Biochemist: Our target is a TetR family transcriptional regulator from the Terrabacteria group, and the binder is a nanobody.

Target sequence: MNEPPQANRPMRADAQRNYASLLKTARVAVTERGADIVLEDIARSAGVAIGTLYRHFPTRQDLLEAVFLDETNELRACAGEFASAPVPLDALISWLRLQMDFAARGRSMGAAIMAAKHVPGTRIYDANKAMHEAGEVLLLRAQAAEQIRTDVHILDVIRLVYGIALVNEHASDPDGANRMLDLVIAGIRTKPSRD

Starting nanobody, numbered sequentially along the chain: EVQLVESGGGLVQPGGSLTLSCAASGFISRFNAMAWYRQAPGKKRELVAGIRPGGGTNYMDSVKGRFTISRDNAKNSVYLQMNSLRAEDTAVYYCATSRRYGSNGEPVPTALWGQGTLVTVSS

Folding the sequences together gives this model.
């Protein structure tokens, strides 16, 4: 992953570097603390003045949203990258494993982020929808290759993956989520017709 | 640009232990899996262990129960704890990143590799 999505607004080169540095640092902080990030610590770690941080991210919520959007866009880009895999099923499986990790992360970012995913017109809603549409391309390819049943819909699979992430959040078995995903994959695959 | 630097290799007696470290000199997305590969003289490079973004792991059969892979995202690092070492574990060990997976959840290597660290198990 050597290229984040291009920012849509014009910025001077030093401002763009500061924005990228803050966002990268914030992504690490959210991994450790979820929504309980401390903006001053992020600015210090990024080597950016706190005033500059507040100019880019007036509130903690603004920074959390930026992190969510950046990661959502990365997951969408991964679907495009995976579409070049020679076996469509492998591309879908790879993407679903990333989706499982993303779903667990989204819950830790707080209720406002989770709610915004369901409010049409928000940036979070649009990014989440685009990410799901990218995953649907992988599903459709696997169905066209007769590797996945044609009666499977992307949102149902994503909801199953979210459920796996939820029930395994505090589990003591680190392999349980992967075994559950294996069961889901086995259930949606086409079966060889051999009588 | 990201560079991967392995360390912790060396000479060890059979039955001994080593911890390998791999540090990234730049941002590694949390969506990247990390893996350890090894290459013994005259053999192909083979996957030893992988760790996915969510913490799930894979191991080659011959190292299960002896080796443990772990990652510390805050330190941008991945580790391989190697216990009960055997002569056949002698190899150069390489760190790699991946965003692709095989059907069994194992990381599929990408172009980004470290320089390697030599582990010699002398008997």
């Amino acid at each position: 992953m050597n290229e984040p999505p291009q920012a849509n607004r014009p910025m001077r080169a030093d401002a763009q570097r500061n924005y990228a540095s803050l966002l990268k640092t914030a992504r690490v902080a959210v991994t450790e603390r979820g929504a309980d990030i401390v903006l001053e610590d992020i600015a210090r770690s990024a080597g950016v003045a706190i005033g500059t941080l507040y100019r880019h991210f007036p509130t903690r919520q603004d920074l959390l949203e930026a992190v969510f959007l950046d990661e959502t866009n990365e997951l969408r880009a991964c679907a495009g990258e995976f579409a070049s895999a020679p076996v469509p099923l492998d591309a879908l499986i790879s993407w679903l494993r990333l989706q499982m990790d993303f779903a667990a992360r989204g819950r830790s970012m707080g209720a406002a982020i989770m709610a915004a995913k369901h409010v049409p017109g928000t940036r979070i809603y649009d990014a989440n929808k685009a990410m799901h549409e990218a995953g649907e391309v992988l599903l459709l390819r696997a169905q066209a290759a007769e590797q996945i049943r044609t009666d499977v819909h992307i949102l149902d699979v994503i909801r199953l993956v979210y459920g796996i992430a939820l029930v395994n959040e505090h589990a003591s078995d680190p392999d349980g989520a992967n075994r559950m995903l294996d069961l889901v994959i086995a259930g949606i695959r086409t079966k060889p017709s051999r009588d | 640009e990201v560079q991967l630097v392995e360390s912790g290799g060396g000479l060890v007696q059979p039955g001994g232990s080593l911890t390998l470290s791999c540090a990234a000199s730049g941002f590694i997305s949390r969506f990247n899996a990390m893996a350890w590969y090894r290459q013994a003289p005259g053999k192909k490079r083979e996957l030893v262990a992988g760790i996915r973004p969510g913490g799930g792991t894979n191991y080659m059969d011959s190292v299960k129960g002896r080796f443990t892979i772990s990652r510390d995202n805050a330190k941008n690092s991945v580790y391989l704890q190697m216990n009960s070492l055997r002569a056949e574990d002698t190899a150069v060990y390489y760190c790699a990143t991946s965003r692709r997976y095989g059907s069994n959840g194992e990381p599929v290597p990408t172009a980004l590799w470290g320089q390697g660290t030599l582990v010699t198990v002398s008997s």

Where do they meet?

Structural biologist: On a largely helical surface rich in charged residues. All structures and binding outcomes here are computed, not measured. In the binder's CDR1, F27 lies against target K24 and R27, R30 pairs with target E71, and F31 rests on target E71, E74, L98 and F102. CDR2 meets target D101, while R99 in CDR3 forms salt bridges with target E74 and E81.

Biochemist: What does Y101R+S103D+G105S do to the binder?

Structural biologist: It scores below the start. In CDR3, Y101 originally sits against target S94 and hydrogen-bonds to it through the backbone, while S103 and G105 only graze the target. The mutant cannot be placed reliably, so its contacts offer no explanation.

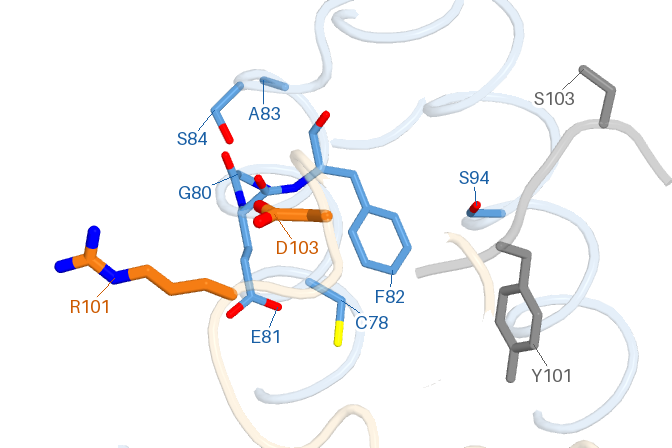
Y101R and S103D overlaid on the earlier pose near target E81, F82 and S94, with old side chains gray, new ones orange and target residues blue. Throughout, dashed lines are the polar contacts of just the one model drawn; the text goes by what most predictions agree on, which may be fewer bonds.

Biochemist: How about R30D+P53Y?

Structural biologist: Predicted affinity falls. Binder R30 has a salt bridge to target E71, and P53 in CDR2 rests on target D101. The new arrangement is uncertain; aspartate might repel E71, or the bulky tyrosine might fit poorly.

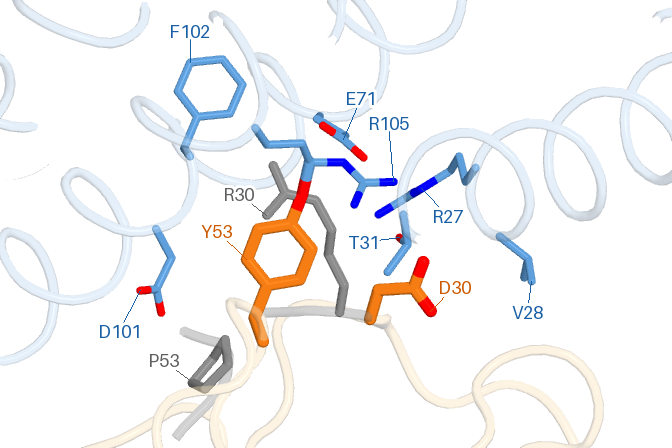
R30D and P53Y with target E71, D101 and R105.

Biochemist: And R30I+G54D?

Structural biologist: This mutant is inferior by the score, so we keep the start. Isoleucine cannot form the salt bridge to target E71. In CDR2, aspartate brings negative charge to where the G54 backbone hydrogen-bonds to target D101. Either could hurt, but there is no dependable model of the new contacts.

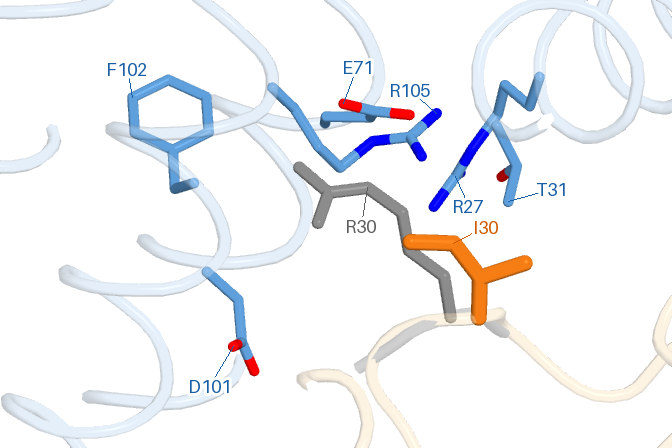
R30I with target T31, E71 and R105.

Biochemist: What happens with P53N+G56Y, both in CDR2?

Structural biologist: Predicted affinity rises sharply, making this the best design so far. Binder G56 only brushes target N178, whereas Y56 lies against target A177. N53 has less contact with target D101 than proline has. Elsewhere, binder S29 gains a hydrogen bond to target R27 and binder R30 reaches target T31, while binder G54 and R100 lose hydrogen bonds. Added aromatic packing may explain the gain, though neither edit is isolated.

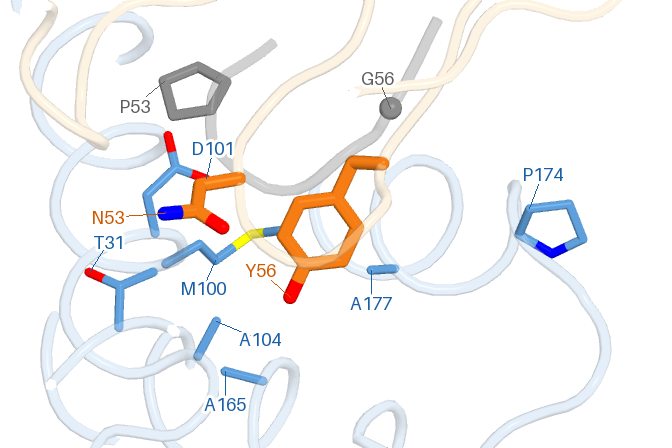
G56Y and P53N with target T31, D101, P174 and A177.

Biochemist: Building on that, what about R52L+R99K?

Structural biologist: It is predicted to bind much more weakly. In the best design so far, R52 of CDR2 forms a salt bridge with target D101, despite the like charge of target R97 nearby; leucine makes no lasting contact. Binder K99 keeps arginine's contacts with target E74, C78 and F82, and binder R30 now pairs with target D101. That casts suspicion on R52L without clearing R99K.

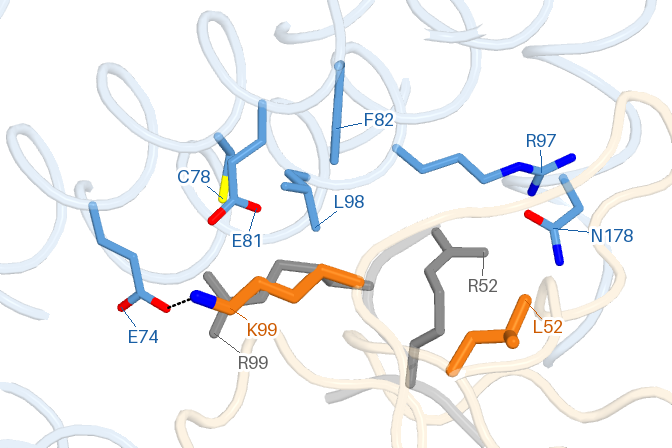
R99K and R52L with target E74, C78, F82 and R97.

Biochemist: How does F31Y+T57M+R99W fare?

Structural biologist: It scores far below the best design so far, and its placement is unresolved. F31Y adds a hydroxyl to a ring lodged against target L75 and F102, and R99W removes the charge that pairs with target E74. T57 in CDR2 hardly reaches target D175. The other two edits seem likelier causes, but the effects are inseparable.

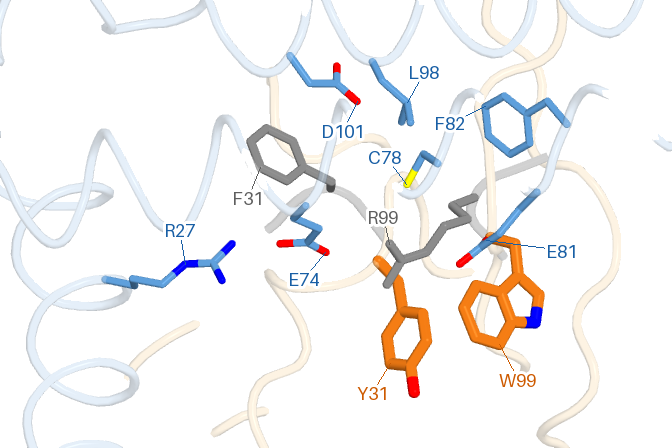
R99W and F31Y overlaid on the earlier pose near target E74, C78, F82 and D101.

Biochemist: What about F31K alone?

Structural biologist: That is predicted to destabilize the complex greatly. Binder F31 fits among target E71, E74, L75, D101 and F102. Lysine might seem suited to those acids, yet no convincing bound arrangement emerges. I infer that this spot favors a flat, nonpolar ring, which can lie against both hydrophobic residues and the carbon portions of acidic ones.

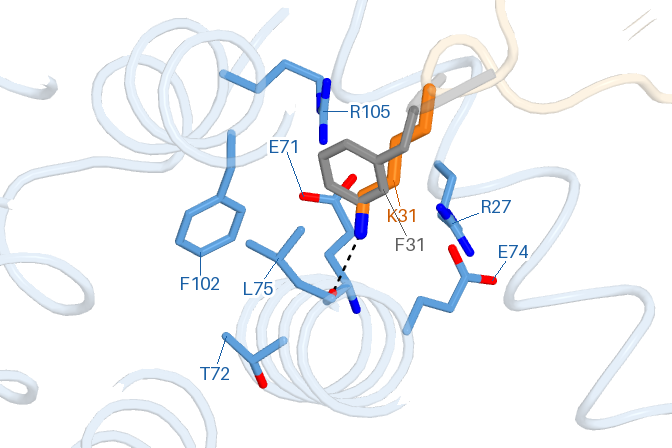
F31K with target E71, E74, L75 and F102.

Biochemist: And R30Y+F31Y+R99V?

Structural biologist: Predicted affinity falls steeply. The binder gives up the arginines that pair with target E71 and E74, and its ring beside target F102 becomes more polar. Poorer charge matching is plausible, although the new contacts are unknown.

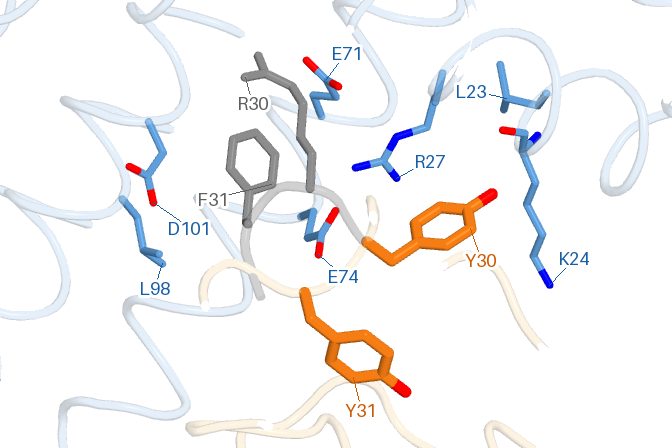
R30Y and F31Y overlaid on the earlier pose near target R27, E71, E74 and D101.

Biochemist: What comes of F27D+R52K?

Structural biologist: The mutant is far inferior by the score and has no trustworthy geometry. Aspartate could in principle attract target K24 and R27, but it removes the binder ring resting against them. Lysine keeps the charge of binder R52, though it may pair differently with target D101. Either edit could be responsible.

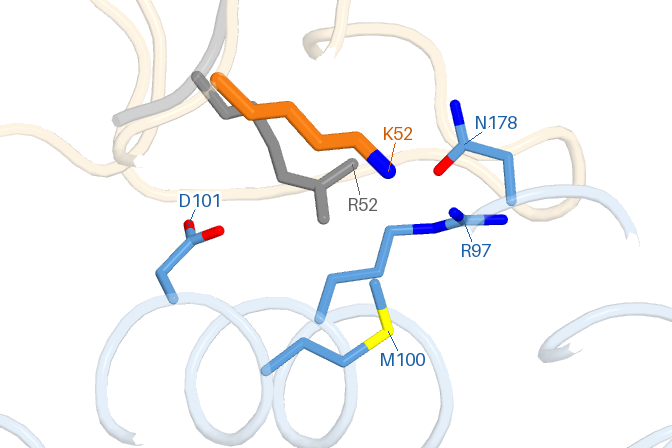
R52K overlaid on the earlier pose near target R97, D101 and N178.

Biochemist: What is the prediction for S29N+Y101F?

Structural biologist: It is predicted to bind far more weakly. S29 in CDR1 hydrogen-bonds to target R27 and E74, and asparagine may be too long for that spacing. Binder Y101, lying against target S94 and R97, keeps its ring but loses its hydroxyl. With the mutant's position unsettled, I cannot say which matters.

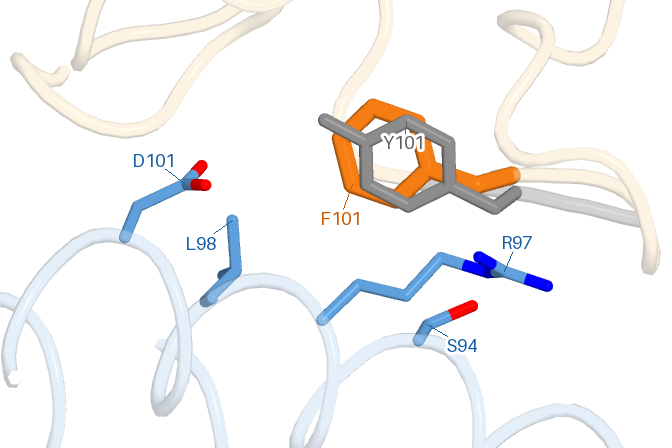
Y101F with target S94, R97, L98 and D101.

Biochemist: How about R30S+S103Y?

Structural biologist: It scores far below the best design so far. Binder R30 touches target T31, pairs with target E71 and hydrogen-bonds to the backbone of target D101; serine only skims that area. Y103, like the serine it replaces, scarcely meets target D90. Binder F31, R52 and Y56 gain packing, but binder F27 loses target R27. Losing the arginine's reach and charge looks the likelier cause.

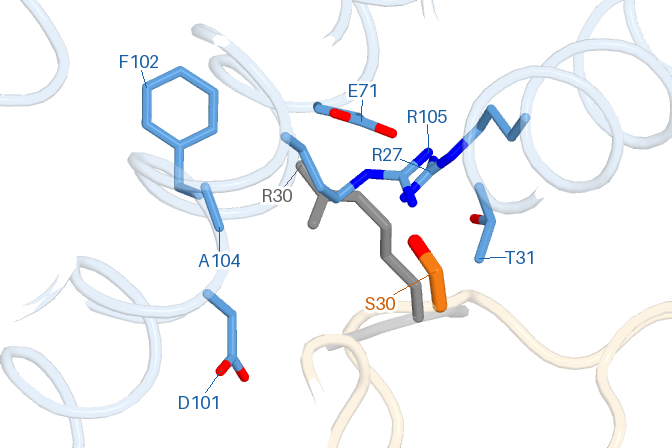
R30S with target T31, E71, D101 and R105.

Biochemist: What does F27Q do by itself?

Structural biologist: It is predicted to destabilize the complex severely. Binder F27 lies along target K24 and R27, whose long side chains offer nonpolar surface beneath their charged tips. Glutamine presumably covers that surface poorly, though the mutant cannot be positioned with confidence.

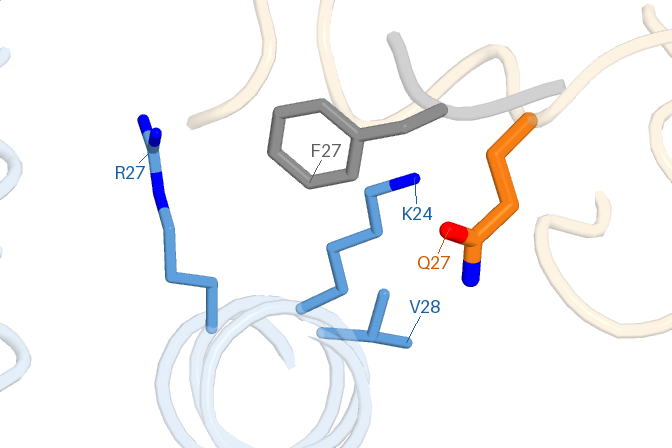
F27Q with target K24, R27 and V28.

Biochemist: And S29T+R30Y?

Structural biologist: Predicted affinity falls a long way, leaving no reliable picture of the interface. Threonine adds a methyl group where binder S29 hydrogen-bonds to target R27 and E74, and tyrosine cannot replace the salt bridge to target E71. Crowding, lost charge or both may contribute.

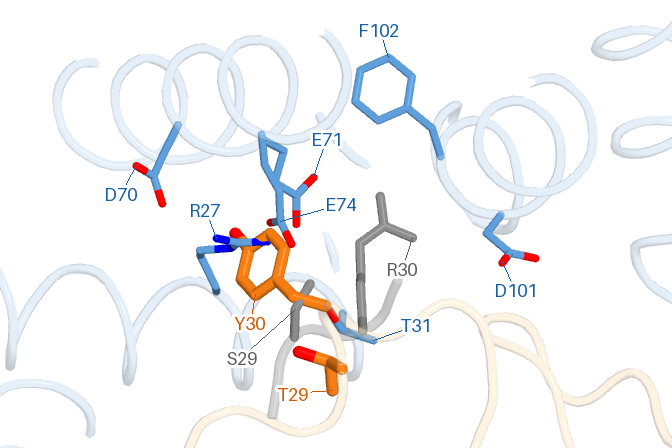
R30Y and S29T overlaid on the earlier pose near target R27, E71 and E74.

Biochemist: What about S103R?

Structural biologist: It is predicted to bind more tightly, and joins P53N+G56Y in the best design so far. Serine in this CDR3 position only brushes target D90, whereas arginine forms a salt bridge with it. Binder R100 also regains its hydrogen bond to the backbone of target E81. The gain belongs to this edit, probably because a long, positive side chain can reach a nearby acid.

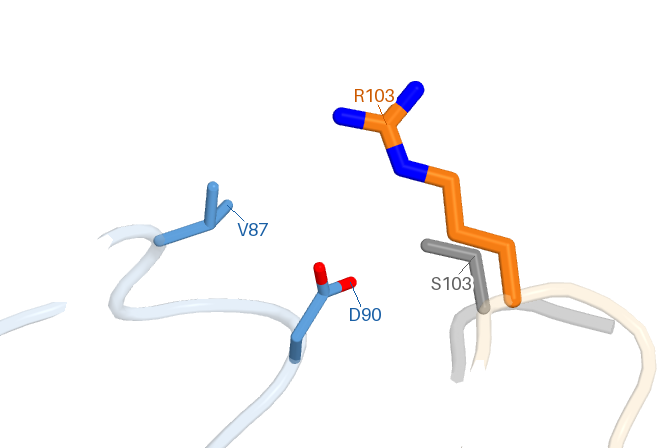
S103R with target V87 and D90.

Biochemist: From there, how does N53P+R100G+T110P do?

Structural biologist: It is superior by the score, so all three edits stay. The restored binder P53 rests on target D101, which asparagine hardly touches. In CDR3, G100 gives up arginine's hydrogen bonds to target E81 and S84 and most of its contact with target F82; position 110 has no stable contact before or after. Binder R99 gains a salt bridge to target E81, while binder R52 loses its bridge to target D101 but escapes target R97. Binder Y56 shifts from target A177 to P174, and framework N73 meets target V28. Proline and glycine may reshape the loops, but no single edit can take the credit.

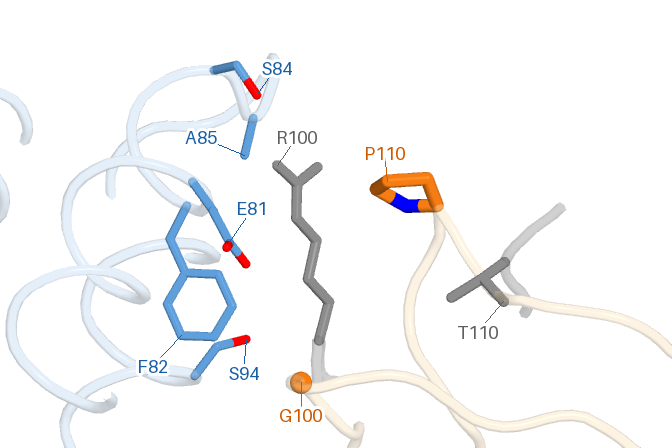
R100G and T110P with target E81, F82 and S84.

Biochemist: Which design is best overall?

Structural biologist: That one, which scores far above the start and has a confidently predicted interface. With position 53 back to proline, its net edits are G56Y+R100G+S103R+T110P. In its model, binder R103 pairs with target D182 instead of D90, so that arginine's partner is not fixed.

Final sequence: EVQLVESGGGLVQPGGSLTLSCAASGFISRFNAMAWYRQAPGKKRELVAGIRPGGYTNYMDSVKGRFTISRDNAKNSVYLQMNSLRAEDTAVYYCATSRGYGRNGEPVPPALWGQGTLVTVSS

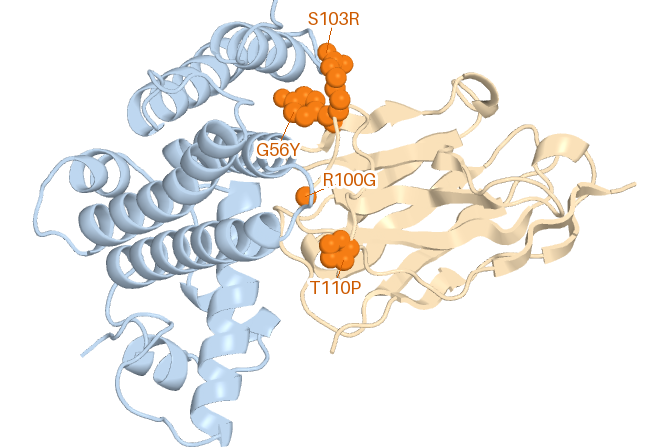
The whole final complex, with the target pale blue, the binder pale orange and side chains that differ from the start as orange spheres.

Biochemist: So what does this target want from a binder?

Structural biologist: The predictions favor aromatic packing flanked by arginines that reach the target's acids. Single edits give the clearest evidence: phenylalanine at binder 27 against target K24 and R27, phenylalanine at binder 31 beside target L75 and F102, and arginine at binder 103 near a target aspartate.

Combined edits suggest, less firmly, keeping a small hydrogen-bonding serine at binder 29, arginines at binder 30 and 99 for target E71 and E81, and binder R52, P53, Y56 and Y101 around target R97, D101 and P174. The predictions argue against swapping either CDR1 phenylalanine for a polar or charged residue, and every mutant lacking binder R30 or R99 scores below its parent. Positive charge alone is not enough: it is favored where it reaches an acid without displacing a well-packed ring.